# A minibinder against the helical face of a UPF0102 protein

The target is the UPF0102 protein KDJ88_11830 from Alphaproteobacteria, or possibly one domain of it. Its binding site is a largely helical surface with exposed hydrophobic side chains, bordered by basic residues and loops. The binder has 94 residues and lays four strands across this surface.

Target sequence: MTAGNDGGASPDPRRRAAETRGRRAETIAAWWLRLKGYRVLARRFRSGAGEIDLILRCGRTIVFVEVKSRADETEAILAVTPAARRRIARAAELWIARHPALAGLDRRFDVVLAVPGKLPNHLVSVFDSEGRSW

Starting binder sequence: MEILDIEYYLLRKRKLSDPGRLRLYMIAWVEIDKGVYLFQFEKGKKPRIFFSPDEDGEDPEKNEVKNDPDAEELLEIILKNEEARKLIELVESS

Predicted starting complex, target first:
Amino acid sequence: MTAGNDGGASPDPRRRAAETRGRRAETIAAWWLRLKGYRVLARRFRSGAGEIDLILRCGRTIVFVEVKSRADETEAILAVTPAARRRIARAAELWIARHPALAGLDRRFDVVLAVPGKLPNHLVSVFDSEGRSW
Amino acid sequence: MEILDIEYYLLRKRKLSDPGRLRLYMIAWVEIDKGVYLFQFEKGKKPRIFFSPDEDGEDPEKNEVKNDPDAEELLEIILKNEEARKLIELVESS
């Protein structure tokens, strides 16, 4: 299963510009979270259930992060649709199953907004392990 | 060297000794034909510079560069840019 946000084909050599901007936001988010004391465990984890942008550890918590390059918090939260939340939660289960030494840690699902020229925003615990949100 | 894109990000971290205050960092993301440079500006320190030959810049932190003429040329461009200078000023005053 591919989880790219490549929308459609582009006829020119720069058709990957949107894909590159998405990967740029992920790298910036990971960099920021490392400055905040998180340890990156995986990037762009892909599974049959879905893809997770970043997987990190913060103390005794495994944090699964979706990265958005949007300025509006409400729009960014709405862009993580209920279906996307379910896919992310299931992909997280698969990842943890492959890392049984970490199975006893708490789980948390966050969103990071990383827009050029603006301070990033870290939305902690946006939905639970069943994909239910506030 | 062909510059394809430059973007600036302002990042913050809570100060350990004073939780009501923030430490700011500025990241310059510079995409060139050969890969991606990442410049990290921190208060009171020389910029740290990283390079990844991958077009998407994955794991640039493993490739901190020193004595890189292209990086030094890009740094001069960043330091002359009005937006970047404003962000660096915020970092230095944080």

All structures and effects on binding here are computed, not measured, and reflect how a structure prediction model judges the interface. Each round makes replacements in the baseline, the best design so far, and these carry forward only if the variant ranks higher.

## The first strand and the face of the sheet

Round 1 makes p.Tyr9Glu in the binder's first strand, where the tyrosine lies against target Arg24, Ile28, Val115 and Pro116. Predicted affinity decreases sharply, and the binder has no reliable placement. A carboxylate is probably costly to bury in this largely nonpolar patch.

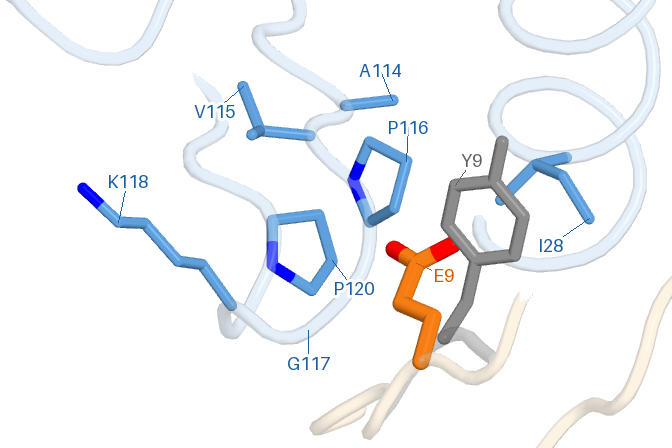
Replacement p.Tyr9Glu, overlaid on the baseline pose near target Ile28, Val115 and Pro116, with the old side chain gray, the new one orange and target residues blue. These views use one predicted model apiece and draw its polar contacts as dashes; the text follows the consensus of the predictions, so the two can differ.

Round 2 combines p.Tyr8Thr and p.Phe50Trp. Binder Tyr8 shares a backbone hydrogen bond with target Gly117, while Phe50 rests on target Trp31. The variant ranks far lower, with no dependable pose. The larger ring may crowd Trp31, but either replacement could be responsible.

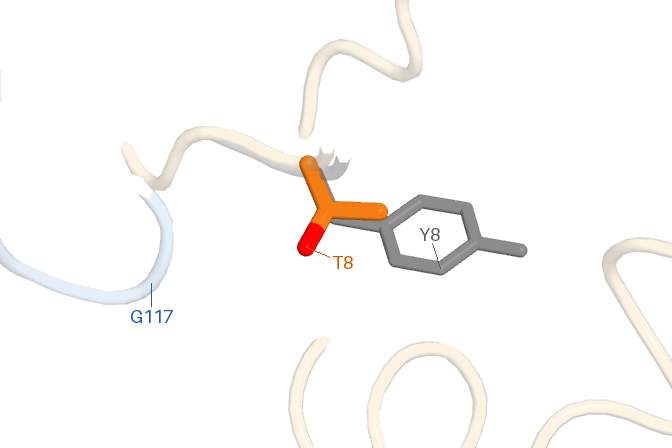
Replacement p.Tyr8Thr beside target Gly117.

In round 3, p.Leu10Tyr and p.Leu38Phe replace leucines that touch target Leu119 and Trp31, respectively. This design is predicted to bind much worse, and its position on the target is uncertain. One or both sites may lack room for a rigid ring.

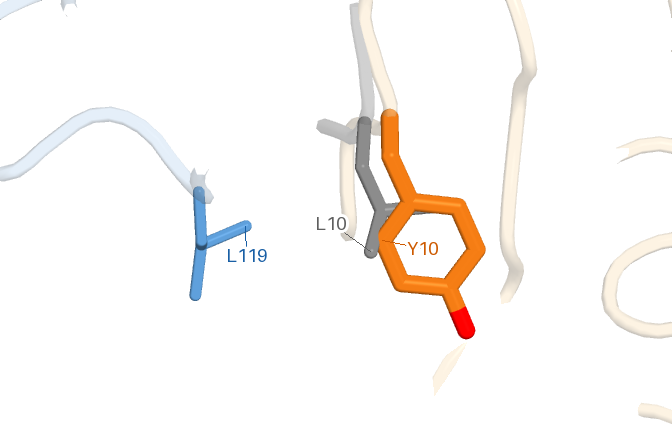
Replacement p.Leu10Tyr beside target Leu119.

Round 4 alters a binder loop with p.Asp59Tyr and p.Glu61Gln. Asp59 has no consistent partner, whereas Glu61 forms a salt bridge with target Arg34. Predicted affinity falls steeply, and no convincing complex emerges. Removing two negative charges opposite a basic surface is a plausible cause.

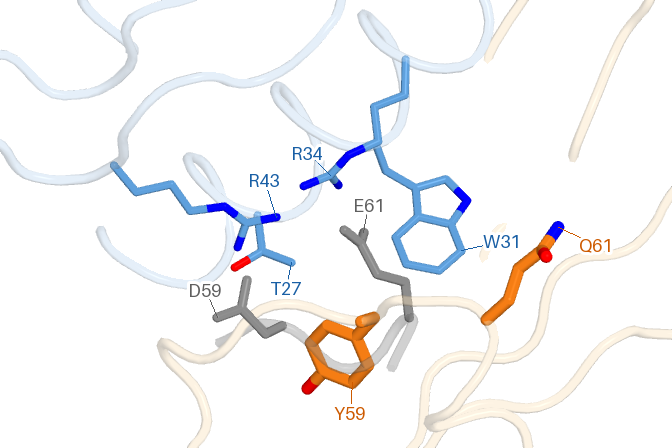
Replacements p.Asp59Tyr and p.Glu61Gln, overlaid on the baseline pose near target Trp31, Arg34 and Arg43.

Round 5 pairs p.Tyr9Met, facing the target patch around Ile28, with p.Arg12Trp. Binder Arg12 touches target Leu119, and its backbone hydrogen-bonds to target Trp32. The pair ranks far below the baseline. Without a trustworthy pose, the contacts cannot tell us why.

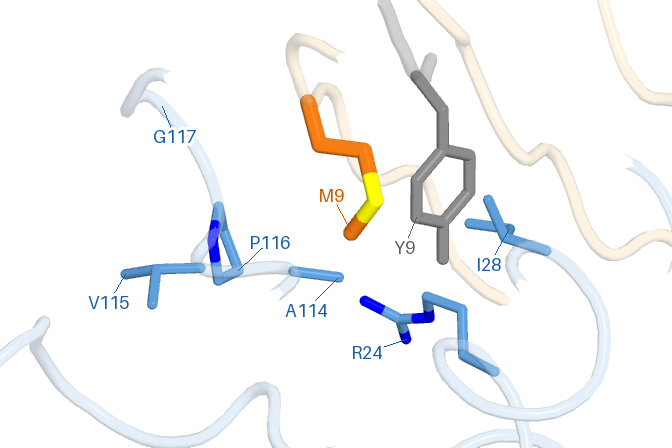
Replacement p.Tyr9Met among target Arg24, Ile28, Val115 and Pro116.

Round 6 brings p.Glu7Tyr and p.Tyr25Asn. Binder Glu7 forms a salt bridge with target Arg24 and touches Pro116, while binder Tyr25 covers target Leu35. Predicted affinity decreases, and the binding mode is unresolved. The lost charge pair and reduced cover for Leu35 could both contribute.

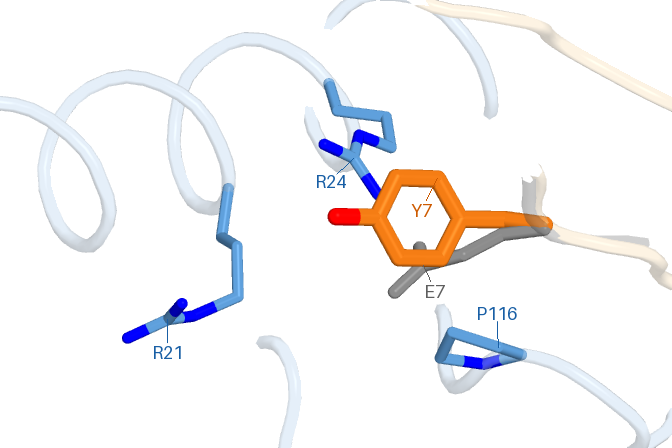
Replacement p.Glu7Tyr, overlaid on the baseline pose near target Arg21, Arg24 and Pro116.

## Around target Trp32 and Leu35

Round 7 introduces p.Glu2Asp and p.Lys13Ile. Binder Glu2 makes no steady contact, while Lys13 leans on target Leu35 and hydrogen-bonds to its backbone. Predicted affinity increases, and both replacements enter the baseline.

Ile13 now nestles against target Trp32, Leu35 and Lys36, and Asp2 remains unengaged. The adjoining binder loop also settles in: Lys15 bonds to the target backbone at Leu35, and Leu16 pairs its backbone with target Lys36 and touches Gly37. Binder Tyr9 loses contact with target Arg24. A branched, nonpolar residue at 13 probably suits both the strand and this hydrophobic patch, although the round does not isolate it.

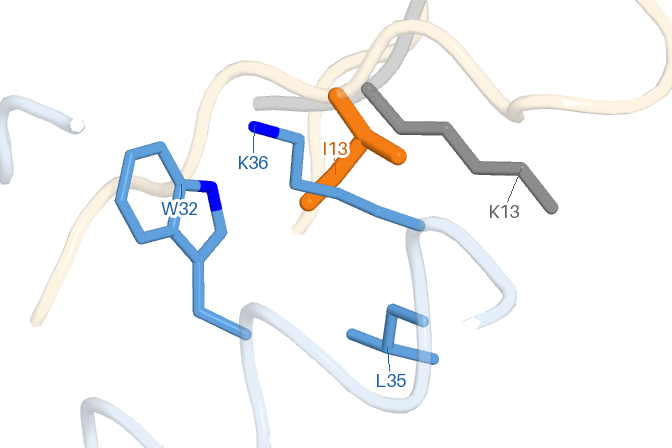
Replacement p.Lys13Ile with target Trp32, Leu35 and Lys36.

Round 8 tests p.Tyr9Ile with p.Leu11Gln. In this baseline, binder Tyr9 contacts target Ile28 and Pro116, and Leu11 sits against target Trp32 and Pro120. The variant is predicted to bind far worse and cannot be placed with confidence. A polar amide may suit the leucine's hydrophobic site poorly, though Ile9 could share the blame.

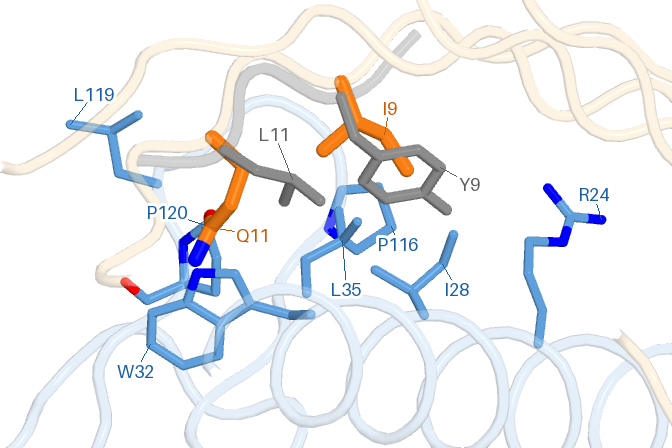
Replacements p.Tyr9Ile and p.Leu11Gln, overlaid on the baseline pose near target Ile28, Trp32, Pro116 and Pro120.

In round 9, p.Leu11Lys changes the same leucine, and p.Arg14Tyr changes a residue that only grazes target Lys36. The design ranks lower. Lys11 lies along target Trp32 and Leu119 but leaves Pro120, and Tyr14 stays peripheral. Binder Arg12 loses its backbone bond to Trp32 and its contact with Leu119, suggesting that lysine imitates leucine imperfectly and disturbs its neighbor.

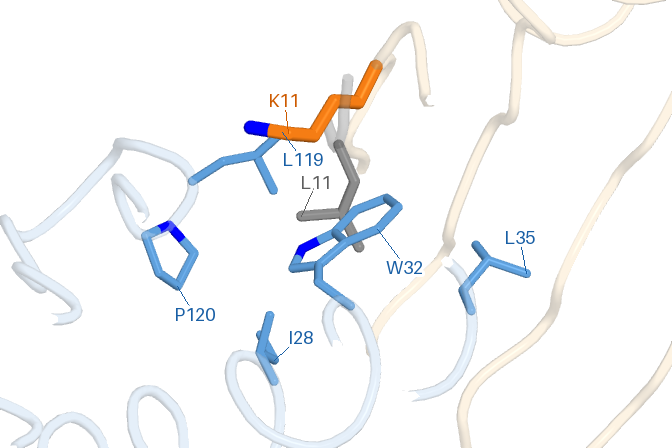
Replacement p.Leu11Lys with target Trp32, Leu119 and Pro120.

Round 10 makes p.Ile13Val alone, trimming one carbon from the side chain that meets target Trp32, Leu35 and Lys36. It ranks higher and becomes the baseline. Val13 keeps Leu35 and Lys36 but no longer reaches Trp32, and binder Glu61 gains packing against target Arg34. The smaller branch may let the sheet seat more comfortably.

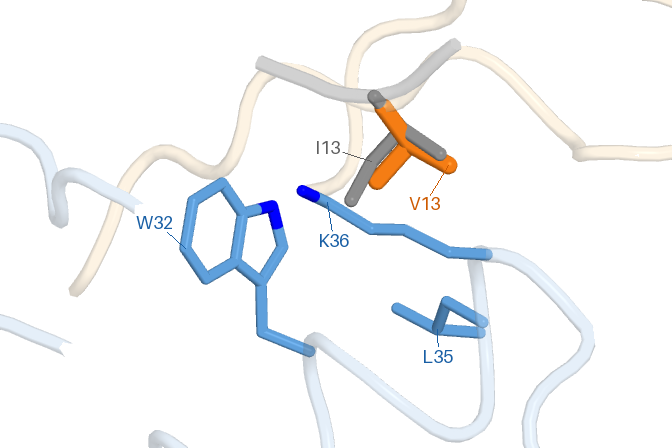
Replacement p.Ile13Val with target Trp32, Leu35 and Lys36.

## The end of the target helix and the binder loops

Round 11 applies p.Lys15Ser and p.Leu16Pro. Binder Lys15 bonds to the backbone of target Leu35, while Leu16 pairs with the backbone of target Lys36 and touches Gly37, Tyr38 and Cys58. Predicted affinity decreases.

Ser15 bonds to the Lys36 backbone and the binder's Arg23 takes over at Leu35, but Pro16 only skims the target. Farther away, binder Glu7 and Glu31 lose their salt bridges to target Arg24, and binder Trp29 leaves target Thr27. Proline's restricted backbone may reshape the loop and shift the whole binder, though the serine's part is unknown.

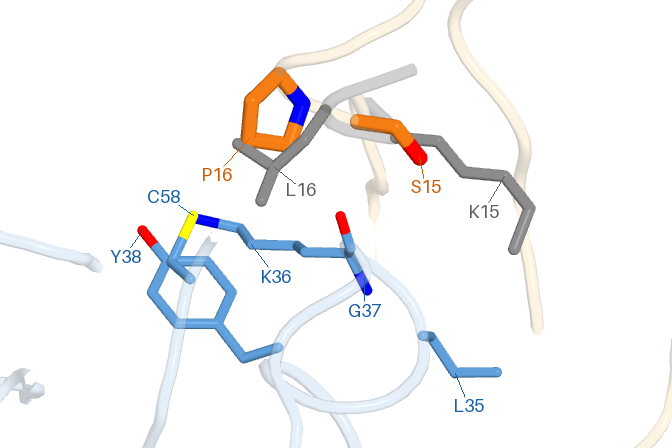
Replacements p.Leu16Pro and p.Lys15Ser near target Leu35, Lys36, Tyr38 and Cys58.

Round 12 makes p.Tyr25Arg, replacing the second-strand ring that covers target Leu35. The variant ranks far lower. Arg25 still touches Leu35, while binder Lys15 loses its bond there, a small change for so large a drop. A positive charge is probably unwelcome on a hydrophobic spot of this basic target.

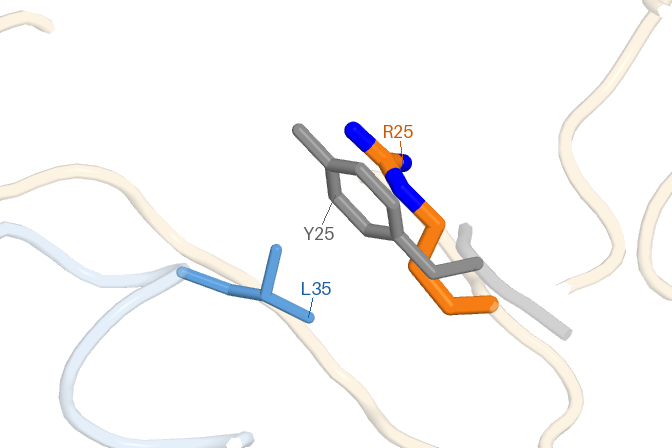
Replacement p.Tyr25Arg beside target Leu35.

Round 13 joins p.Glu7Arg with p.Val13Ile. Binder Glu7 pairs with target Arg24, and Val13 contacts target Leu35 and Lys36. The result is predicted to bind worse. Arg7 puts a like charge beside Arg24, which loses its bridge to binder Glu31. Ile13 regains target Trp32, and binder Tyr9 picks up a hydrogen bond to Arg24 and contact with target Pro116. Repulsion is a likely factor, but isoleucine alone already ranks below valine.

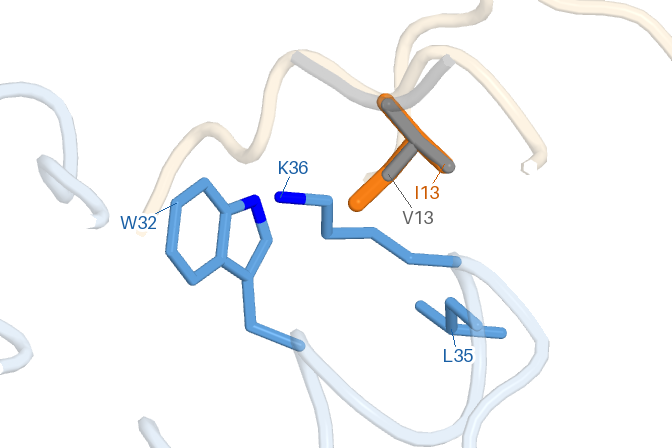
Replacement p.Val13Ile with target Trp32, Leu35 and Lys36.

Round 14 introduces p.Arg12Pro and p.Pro60Ala. Binder Arg12 touches target Leu119 and bonds through its backbone to Trp32, while binder Pro60 rests on target Trp31. Predicted affinity increases, and both are carried forward.

Pro12 preserves the Trp32 bond and packs against target Pro120 instead of Leu119. Ala60 still meets Trp31, and the backbone of binder Asp56 gains a hydrogen bond to target Thr27. Proline may hold position 12 in a suitable shape while removing a positive charge, and alanine may let its loop relax. Their contributions cannot be separated.

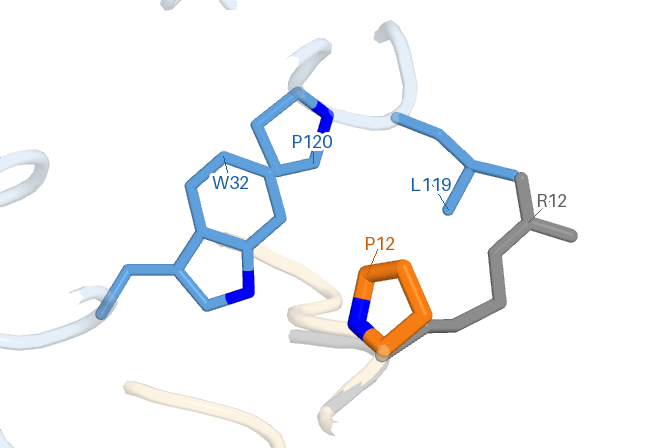
Replacement p.Arg12Pro with target Trp32, Leu119 and Pro120.

Round 15 tries p.Leu16His, where the leucine has its backbone bond to target Lys36 and lies over Gly37, Tyr38 and Cys58. The ranking is essentially unchanged, so the baseline stays. His16 retains only Cys58, and binder Lys15 lets go of target Leu35. These loop contacts appear individually dispensable.

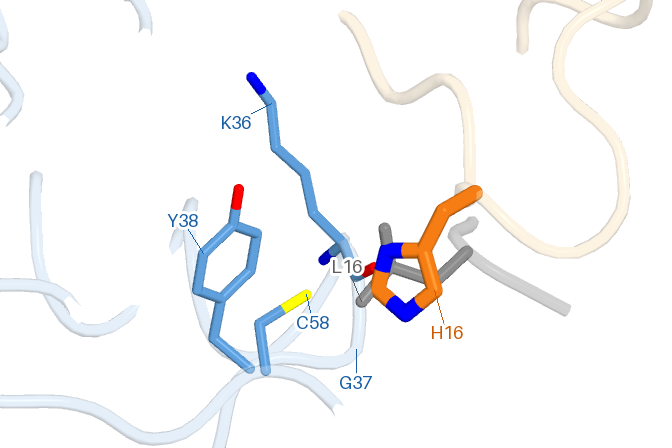
Replacement p.Leu16His near target Lys36, Gly37, Tyr38 and Cys58.

Round 16 combines p.Leu16Thr at that same site with p.Tyr9Gln, whose tyrosine now contacts just target Ile28. Predicted affinity holds about level, and neither is kept. Gln9 hydrogen-bonds to the backbone of target Lys118. Thr16 keeps the backbone pairing with target Lys36, adds a side-chain bond to that backbone and touches Tyr38. Position 9 therefore seems able to manage without a ring, at least in this setting.

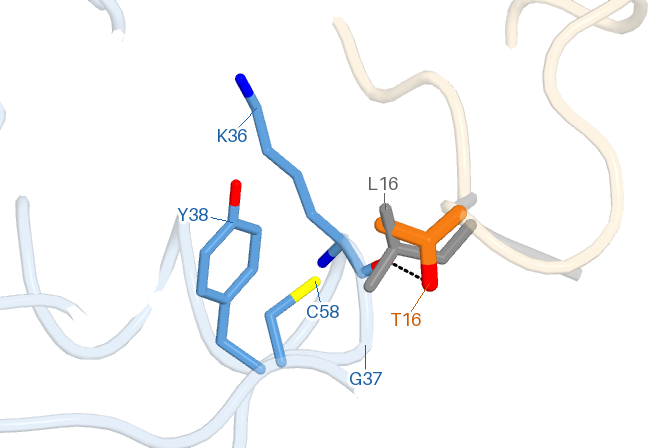
Replacement p.Leu16Thr near target Lys36, Gly37, Tyr38 and Cys58.

## Around target Arg24

Round 17 makes p.Val13Gln and p.Trp29Tyr. Binder Val13 sits on target Leu35 and Lys36, and Trp29 spans target Arg24, Thr27 and Ile28. This variant ranks lower.

Tyr29 keeps the same partners, whereas Gln13 exchanges packing for a hydrogen bond to the Leu35 backbone. Binder Lys15 and Leu16 lose their hydrogen bonds, and Leu16 leaves target Gly37. Binder Glu7, Tyr8 and Tyr9 gain contacts with target Arg24, Gly117 and Val115, respectively. Lost nonpolar packing at 13 is a reasonable explanation, though the smaller ring at 29 may also matter.

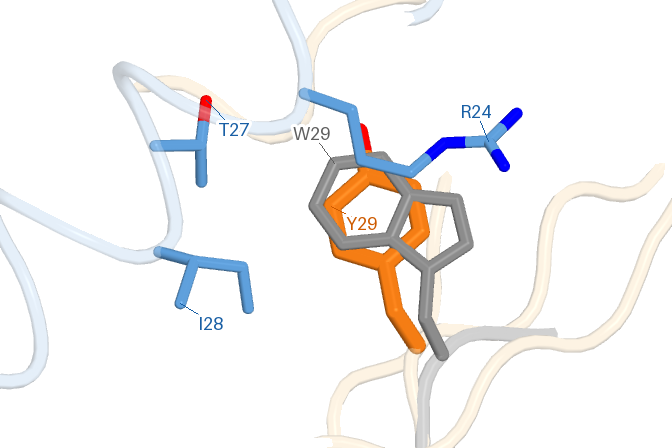
Replacement p.Trp29Tyr with target Arg24, Thr27 and Ile28.

In round 18, p.Glu31Ser and p.Glu55Ser replace glutamates that form salt bridges with target Arg24 and Arg16, respectively. The design is predicted to bind about equally well and is not adopted. Ser31 hardly reaches Arg24, and Ser55 has no lasting contact. Such bridges may add little when exposed to water, and Arg24 has other partners in binder Asp5 and Glu7.

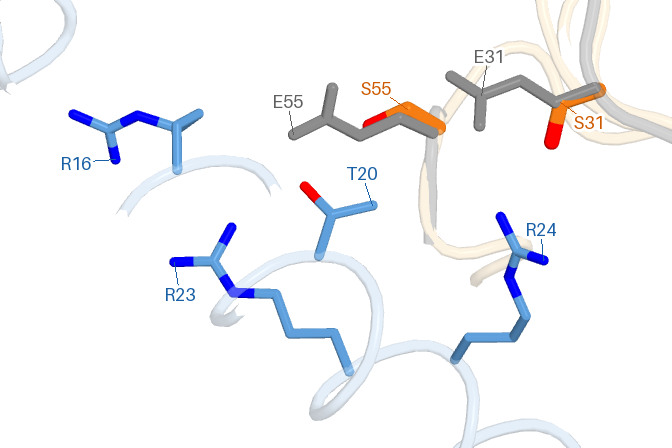
Replacements p.Glu31Ser and p.Glu55Ser near target Arg16, Thr20, Arg23 and Arg24.

## The whole interface

The best design is the round 14 variant, which ranks far above the start and has a confidently predicted interface. Its net replacements are p.Glu2Asp, p.Arg12Pro, p.Lys13Val and p.Pro60Ala.

Final binder sequence: MDILDIEYYLLPVRKLSDPGRLRLYMIAWVEIDKGVYLFQFEKGKKPRIFFSPDEDGEDAEKNEVKNDPDAEELLEIILKNEEARKLIELVESS

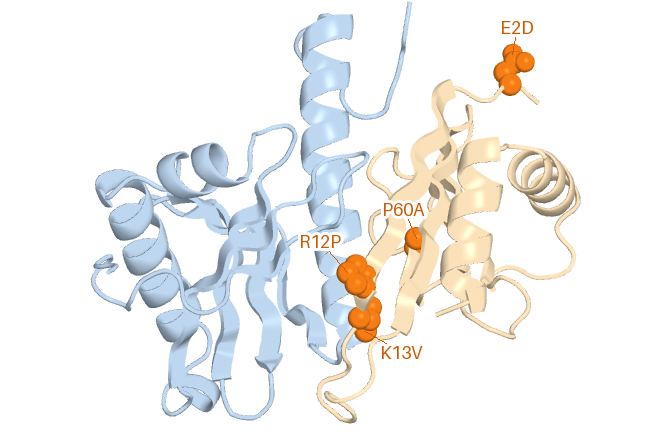
The final complex, with the target pale blue, the binder pale orange and side chains that differ from the start as orange spheres.

The predictions favor a binder that covers the target's hydrophobic helix face with closely fitting side chains. Around target Trp32 and Leu35, that means leucine at binder position 11, tyrosine at 25 and a small branched residue at 13, where valine outranks isoleucine. Proline at 12 keeps the backbone bond to Trp32 and is favored together with alanine at 60. Binder Ile27, Leu38, Gln40, Phe50 and Ala60 surround target Trp31, while binder Trp29 covers target Thr27 and Ile28.

At the rim, the favored design sets acids against arginines: binder Asp5 and Glu7 against target Arg24, Asp56 and Glu58 against target Arg44, and Glu61 against target Arg34. Binder Glu31 and Glu55 appear more negotiable, as does position 16.

The clearest things to avoid are glutamate at 9 and arginine at 25, each of which sharply lowers predicted affinity on its own. Paired replacements also argue, less directly, against polar residues at 11 or 13, proline at 16, bulkier rings around target Trp31, and removing the acids at 7 or at 59 and 61.